Fitting a nanobody to a Roadblock/LC7 domain protein

The target, a Roadblock/LC7 domain-containing protein from an Ardenticatenales bacterium, offers a helical surface where leucines and aromatic rings lie among polar and acidic groups. A binder must cover the greasy parts without stranding polar atoms that give up their water. Structures and outcomes here are all computed, with binding judged from predicted complexes rather than measured.

The target sequence: MPTYRALPPSTSSTYKIQNLEKELRFLRQLCPTVIGSLLLSAEGLPVASDLPEPFEDEYMAARAAAMMALGERIVGELKRGELELLLINGVEGPITFVRVSDHVALAVLCQPETRIGVMLLDLAYAVSQLRLLLE

The starting nanobody: QVKLEESGGGLVQAGGSLRLSCAASGSTSSIYNMGWFRQAPGKEREFVADIRSSGSSTYYADSVKGRFTIYRDNYKNTVYLQMNSLKPEDTAVYYCNAFLSNSLKSYWGQGTQVTVSS

Structure prediction before any mutation:
């Protein structure tokens, strides 16, 4: 949406889950190797989900938050600034945790044939769209 | 910085066709992809179509596959959306989007109205 997608204060306080889930489905359409994704709070709670079975939102959110918290500590201790993303590349494809805002992160699960460089640009694009909805 | 200007919207009868254009100007060399989104009154914005700068790969929402075609002008940084077999459900404001790989930011046009009458 144009620059006015930033919601008015009263609307932004409730954030419509449907709008966020639609953006997650858009990510899967934009990047065909994405299996699913999840928005989560820094506290490890699901915010919006597009995850396939058998994945459970609560377990994935908690795992993602724990990993990001550890990553934040490591980058801080090594003086690398703030954590932007973590990529865990398994034999059946990458799982990526990306910071969206100070309090929200995106977890993304991809197919094994994923080209990681292209995926990272697609994720950056998706994050730019999600930030507009969360403001 | 990129500026996007949409054109080509209008009123058309069901079954008709329209072609939307989006001209990009400014720092266009870093455009990673350009695409179209749409929003009907009282509804959420939805993805329509996307085209990549490299490889010219295209992607479409299921609701428009086979009816809409996105393509790019080689030298003008202009992206087109050919919309055929239009339905009243396609009525919306259509927005052009460009994502730049160097700034990691999206830029949006002001939108162009498409109205499909039955």
């Amino acid at each position: 949406m144009p620059t006015y997608r930033a919601l008015p204060p009263s609307t932004s306080s409730t954030y419509k889950i449907q709008n966020l889930e639609k953006e997650l489905r858009f990510l899967r359409q934009l990047c065909p190797t994405v299996i699913g994704s999840l928005l989560l709070s820094a506290e490890g709670l699901p915010v919006a989900s597009d995850l396939p079975e058998p994945f459970e939102d609560e377990y994935m959110a908690a795992r993602a938050a724990a990993m990001m918290a550890l990553g934040e500590r490591i980058v801080g201790e090594l003086k690398r600034g703030e954590l932007e993303l973590l990529l865990i590349n398994g034999v059946e494809g990458p799982i990526t945790f990306v910071r969206v805002s100070d309090h929200v992160a995106l977890a993304v699960l991809c197919q094994p044939e994923t080209r990681i460089g292209v995926m990272l640009l697609d994720l950056a694009y998706a994050v730019s769209q999600l930030r507009l909805l969360l403001e | 910085q990129v500026k996007l200007e949409e054109s080509g919207g209008g009123l058309v009868q069901a079954g008709g066709s329209l072609r939307l254009s989006c001209a990009a100007s400014g720092s266009t060399s870093s455009i990673y992809n350009m695409g179209w989104f749409r929003q009907a009154p009282g509804k959420e914005r939805e993805f329509v179509a996307d085209i990549r700068s490299s490889g010219s790969s295209t992607y479409y929402a299921d609701s428009v596959k086979g009816r809409f075609t996105i393509y790019r002008d080689n030298y003008k940084n202009t992206v087109y959306l050919q919309m055929n077999s239009l339905k009243p459900e396609d009525t919306a404001v259509y927005y052009c989007n460009a994502f730049l790989s160097n700034s990691l930011k999206s830029y949006w046009g002001q939108g162009t109205q498409v109205t499909v009458s039955s």

Numbering runs sequentially along each chain, not by an antibody scheme. Mutations are always in the binder, and each variant is compared with the baseline, the best design so far.

Tighter or looser binding after Y32->D, D50->S and S101->Y? In CDR1, Y32 rests against target L121 and hydrogen-bonds to D122; D50 in CDR2 and S101 in CDR3 only graze target L30 and L121, respectively. Looser, by prediction, with no reliable placement of the binder. An aspartate near target D122 could be repelled, though the three mutations cannot be separated.

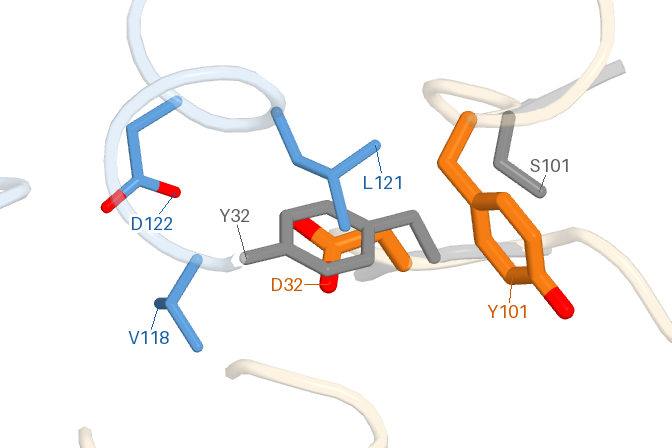
Y32->D and S101->Y near target L121 and D122, with old side chains gray, new ones orange and target residues blue. The close-ups each come from a single predicted structure, whose polar contacts are dashed; the text goes by what most predictions agree on, which may be fewer bonds.

Do N33->I and S56->G favor or disfavor binding? N33 in CDR1 brushes target Y125, while S56 in CDR2 has no lasting contact. They favor predicted binding, and both enter the baseline. I33 packs against target Y125, which gains a hydrogen bond from binder D50, although framework E44 and R45 lose contacts with target N19 and Q129. A hydrocarbon beside the ring plausibly helps, but G56, still out of contact, may contribute.

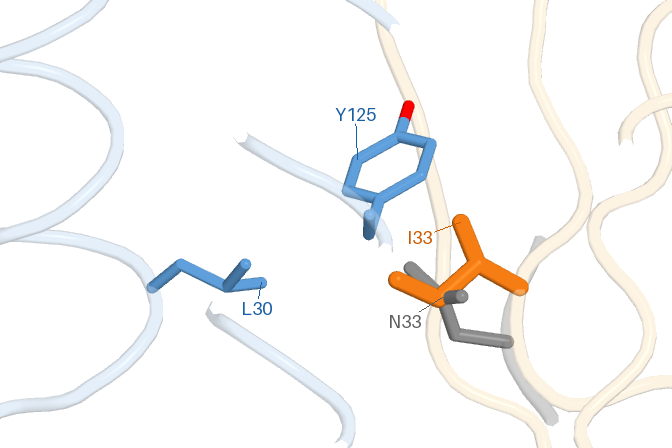
N33->I beside target L30 and Y125.

In which direction does F99->D push binding? This CDR3 phenylalanine lies against target A124 and Y125. Sharply downward in the prediction, and no convincing complex forms. Replacing the ring with a small charged group probably removes packing and makes the position costly to bury.

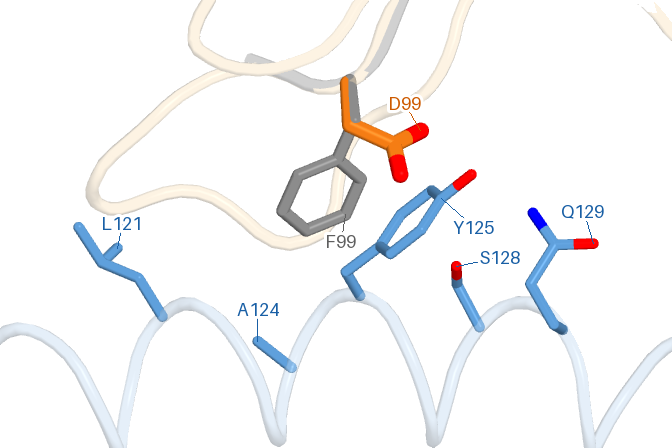
F99->D on the baseline's pose, near target A124 and Y125.

Would Y32->F, D50->E and Y59->D make a better or worse binder? Y32 contacts target L121 and D122, D50 hydrogen-bonds to Y125, and Y59 in CDR2 covers F26 and Q29. A much worse one is predicted, without a dependable pose. Losing a hydroxyl at 32, lengthening the acid at 50 or putting charge beside target F26 could each be responsible.

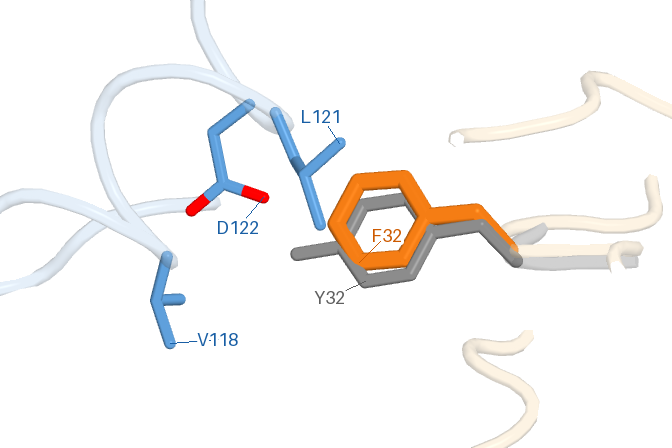
Y32->F on the baseline's pose, near target L121 and D122.

Is binding tighter or looser with S106->R? In the baseline, this CDR3 serine only skims target S128 and Q129. Tighter, as modelled, and R106 is kept. It hydrogen-bonds to both and lies against target L132. The binder shifts: framework F37 replaces R45 against L132, and F99 reaches target S128. Arginine seems to suit this mixed patch by combining a hydrocarbon stem with a polar tip.

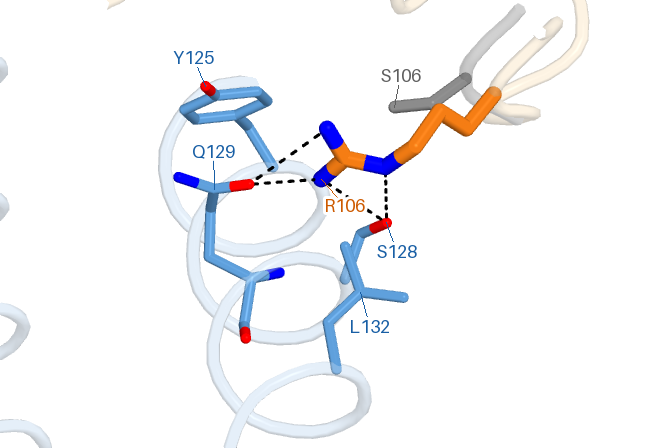
S106->R beside target S128, Q129 and L132.

Is binding favored or disfavored by Y32->M, F99->Q and L104->F? Y32 meets target L121 and D122, F99 spans A124, Y125 and S128, and L104 in CDR3 touches A124. It is heavily disfavored in the model, which finds no settled pose. Two aromatic contacts change while position 104 grows, so lost packing and crowding are both possible.

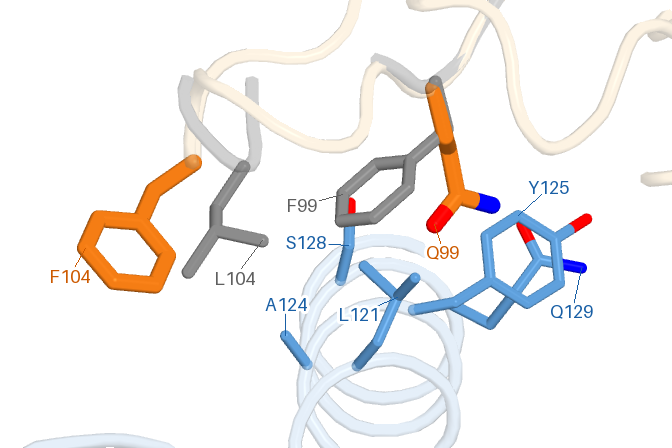
F99->Q and L104->F on the baseline's pose, near target A124 and Y125.

Which way does F99->Y move binding? The existing ring sits against target A124, Y125 and S128. Steeply downward, according to the prediction. Yet tyrosine keeps all these contacts and adds a hydrogen bond to the backbone of A124, so the contacts do not explain the loss. Burying the hydroxyl may cost more than its bond repays.

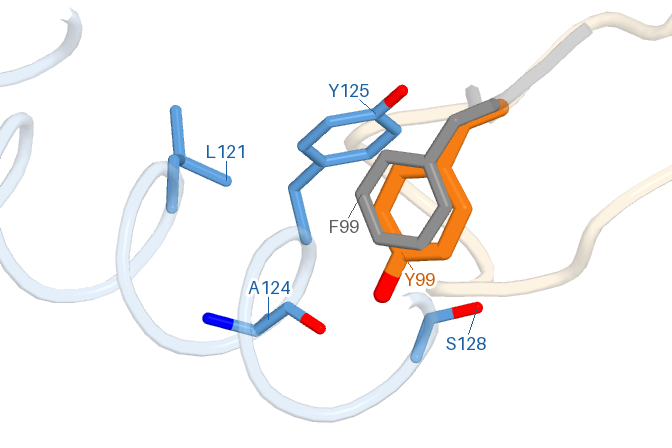
F99->Y beside target A124, Y125 and S128.

Do D50->I, F99->I and L104->V yield a better or worse binder? D50 hydrogen-bonds to target Y125, F99 packs beside it, and both F99 and L104 touch A124. The computed binder is far worse and cannot be placed with confidence. Isoleucine cannot make the acid's hydrogen bond, and the smaller CDR3 side chains may leave gaps; blame cannot be assigned to one.

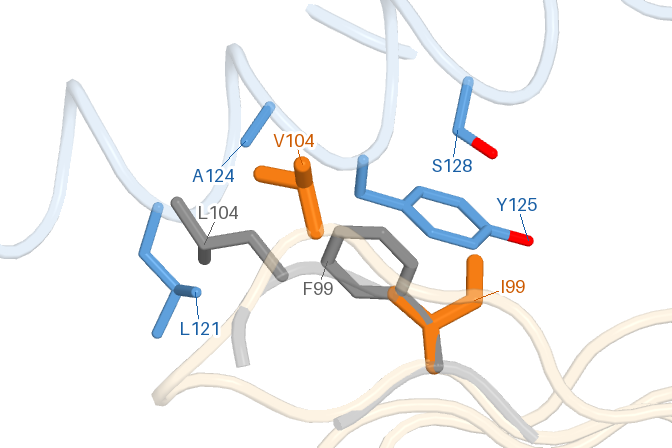
F99->I and L104->V on the baseline's pose, near target A124 and Y125.

Tighter or looser after R106->H? The arginine hydrogen-bonds to target S128 and Q129 and leans on L132. Much looser is the prediction, with no trustworthy pose. Histidine, like the original serine, is probably too short to serve all three partners.

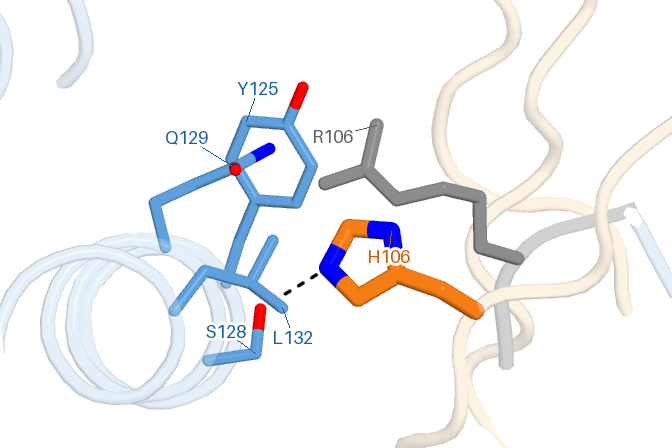
R106->H near target S128, Q129 and L132.

Would Y32->V and R52->L favor binding or disfavor it? Y32 hydrogen-bonds to target D122 beside L121. R52 in CDR2 forms a salt bridge with that same aspartate, packs against target L30 and hydrogen-bonds to its backbone. They strongly disfavor modelled binding, leaving the pose uncertain. Together they remove both polar partners of D122, a likely cause.

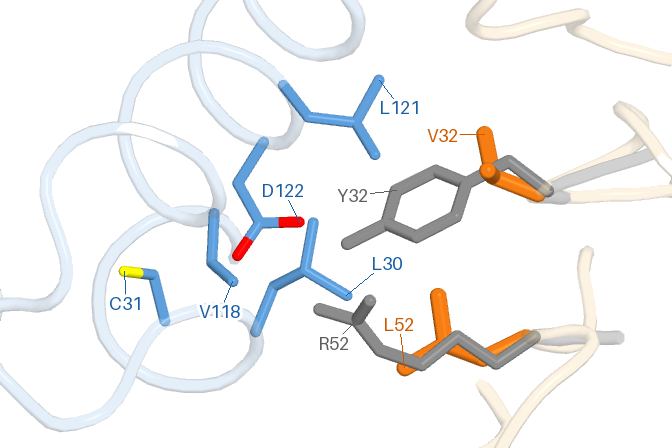
Y32->V and R52->L on the baseline's pose, near target L30, L121 and D122.

Where do S57->K and S103->N push binding? Neither serine, in CDR2 and CDR3 respectively, touches the target consistently. Upward in the model, so both are carried forward. K57 hydrogen-bonds to the backbone of target Q29, and binder Y59 now bonds to the backbones of Q29 and L30. Firmer anchoring of CDR2 could explain the gain, though N103, which stays clear of the target, is not tested separately.

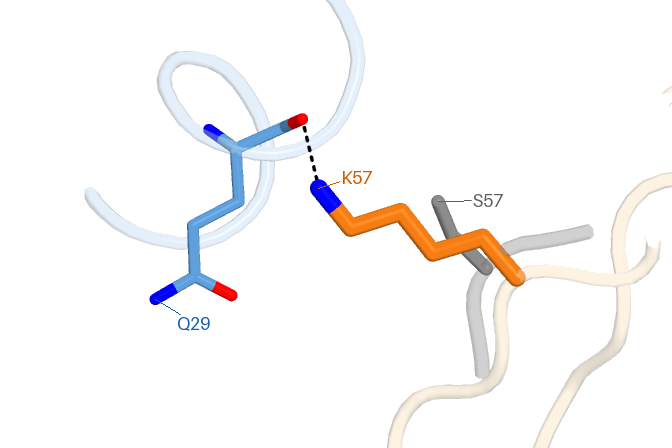
S57->K beside target Q29.

Is the binder better or worse with Y32->A, D50->S and L104->N? Y32 engages target L121 and D122, D50 bonds to Y125, and L104 rests on A124. Far worse, computationally, with no credible docked arrangement. Shrinking two side chains and making the third polar probably weakens several contacts at once.

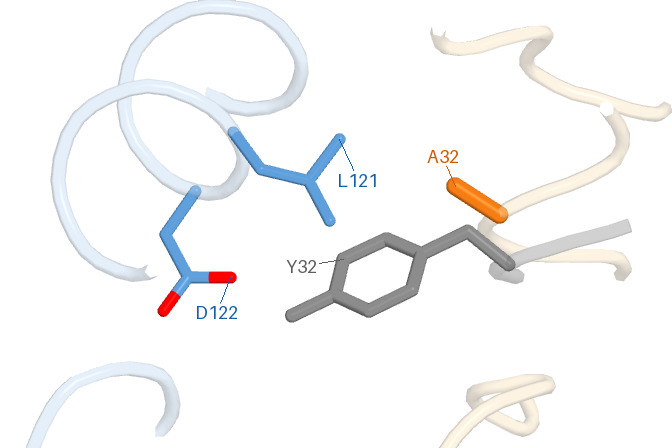
Y32->A near target L121 and D122.

Do T28->V, R52->K and Y59->L tighten or loosen binding? T28 in CDR1 has no regular partner, R52 holds target L30 and D122, and Y59 covers F26, Q29 and L30, hydrogen-bonding to the last two. They are predicted to tighten it, and all three join the baseline. K52 preserves the arginine's interactions, L59 keeps the packing without the hydrogen bonds, and V28 remains out of contact. Those bonds appear dispensable, but the contacts do not reveal the source of the gain.

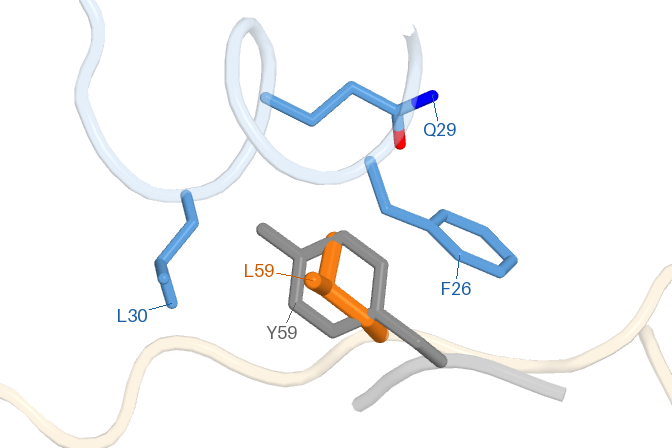
Y59->L beside target F26, Q29 and L30.

Are D50->E, S101->D and L104->G favorable or unfavorable for binding? D50 packs against and hydrogen-bonds to target Y125, S101 touches L121, and L104 touches A124. Unfavorable, the prediction says. E50 and D101 retain their contacts, while G104 loses its hold. That missing packing may matter, as may the new charge beside target L121.

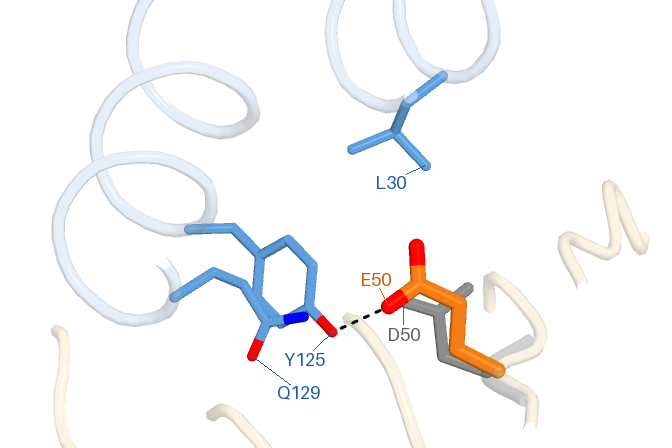
D50->E near target L30, Y125 and Q129.

In which direction do Y32->S and F99->P send binding? Y32 contacts target L121 and D122, and F99 contacts A124, Y125 and S128. Far downward, as computed, and no clear pose emerges. Both rings are lost, and proline may also distort CDR3.

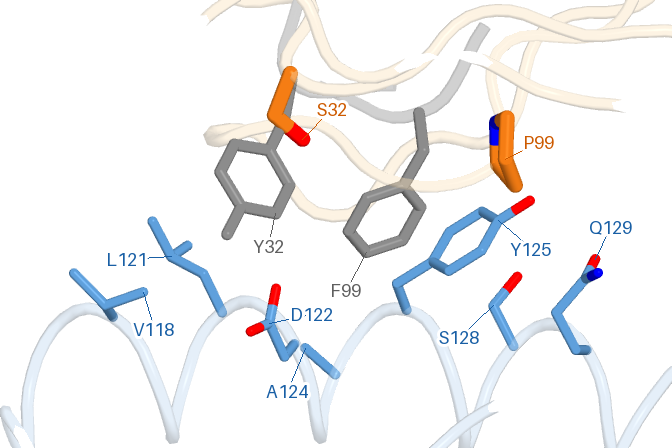
Y32->S and F99->P on the baseline's pose, near target L121, D122, A124 and Y125.

The best design carries T28->V, N33->I, R52->K, S56->G, S57->K, Y59->L, S103->N and S106->R. Its interface is confidently modelled, and its predicted binding is far better than the start's.

The final sequence: QVKLEESGGGLVQAGGSLRLSCAASGSVSSIYIMGWFRQAPGKEREFVADIKSSGGKTLYADSVKGRFTIYRDNYKNTVYLQMNSLKPEDTAVYYCNAFLSNNLKRYWGQGTQVTVSS

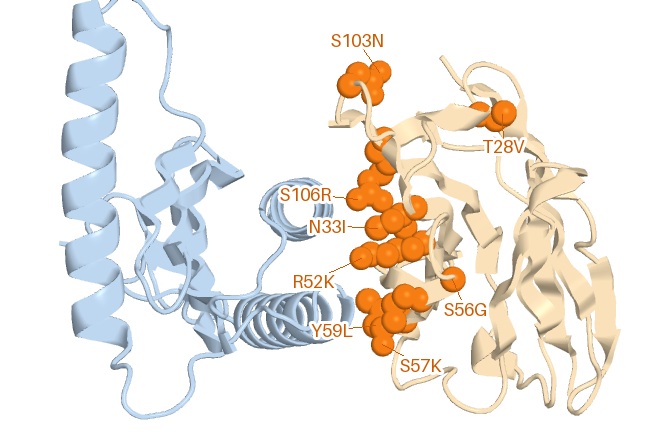
The final complex, with the target pale blue, the binder pale orange and side chains that differ from the start as orange spheres.

What does this target want from a binder? The predictions most clearly favor phenylalanine at binder position 99, against target A124, Y125 and S128, and arginine at 106, reaching S128, Q129 and L132. They disfavor aspartate or even tyrosine at 99, and shorter side chains at 106.

With less certainty, since these positions change only in combination, they favor I33 and D50 around target Y125, Y32 and a positive residue at 52 for target D122, and L104 against target A124. Binder F47 and L59 cover target F26, while framework F37 and W108 cover L132. The modelled preference is for closely fitting nonpolar side chains with well-placed polar partners, and against stripping those partners from D122 or adding charge beside greasy contacts.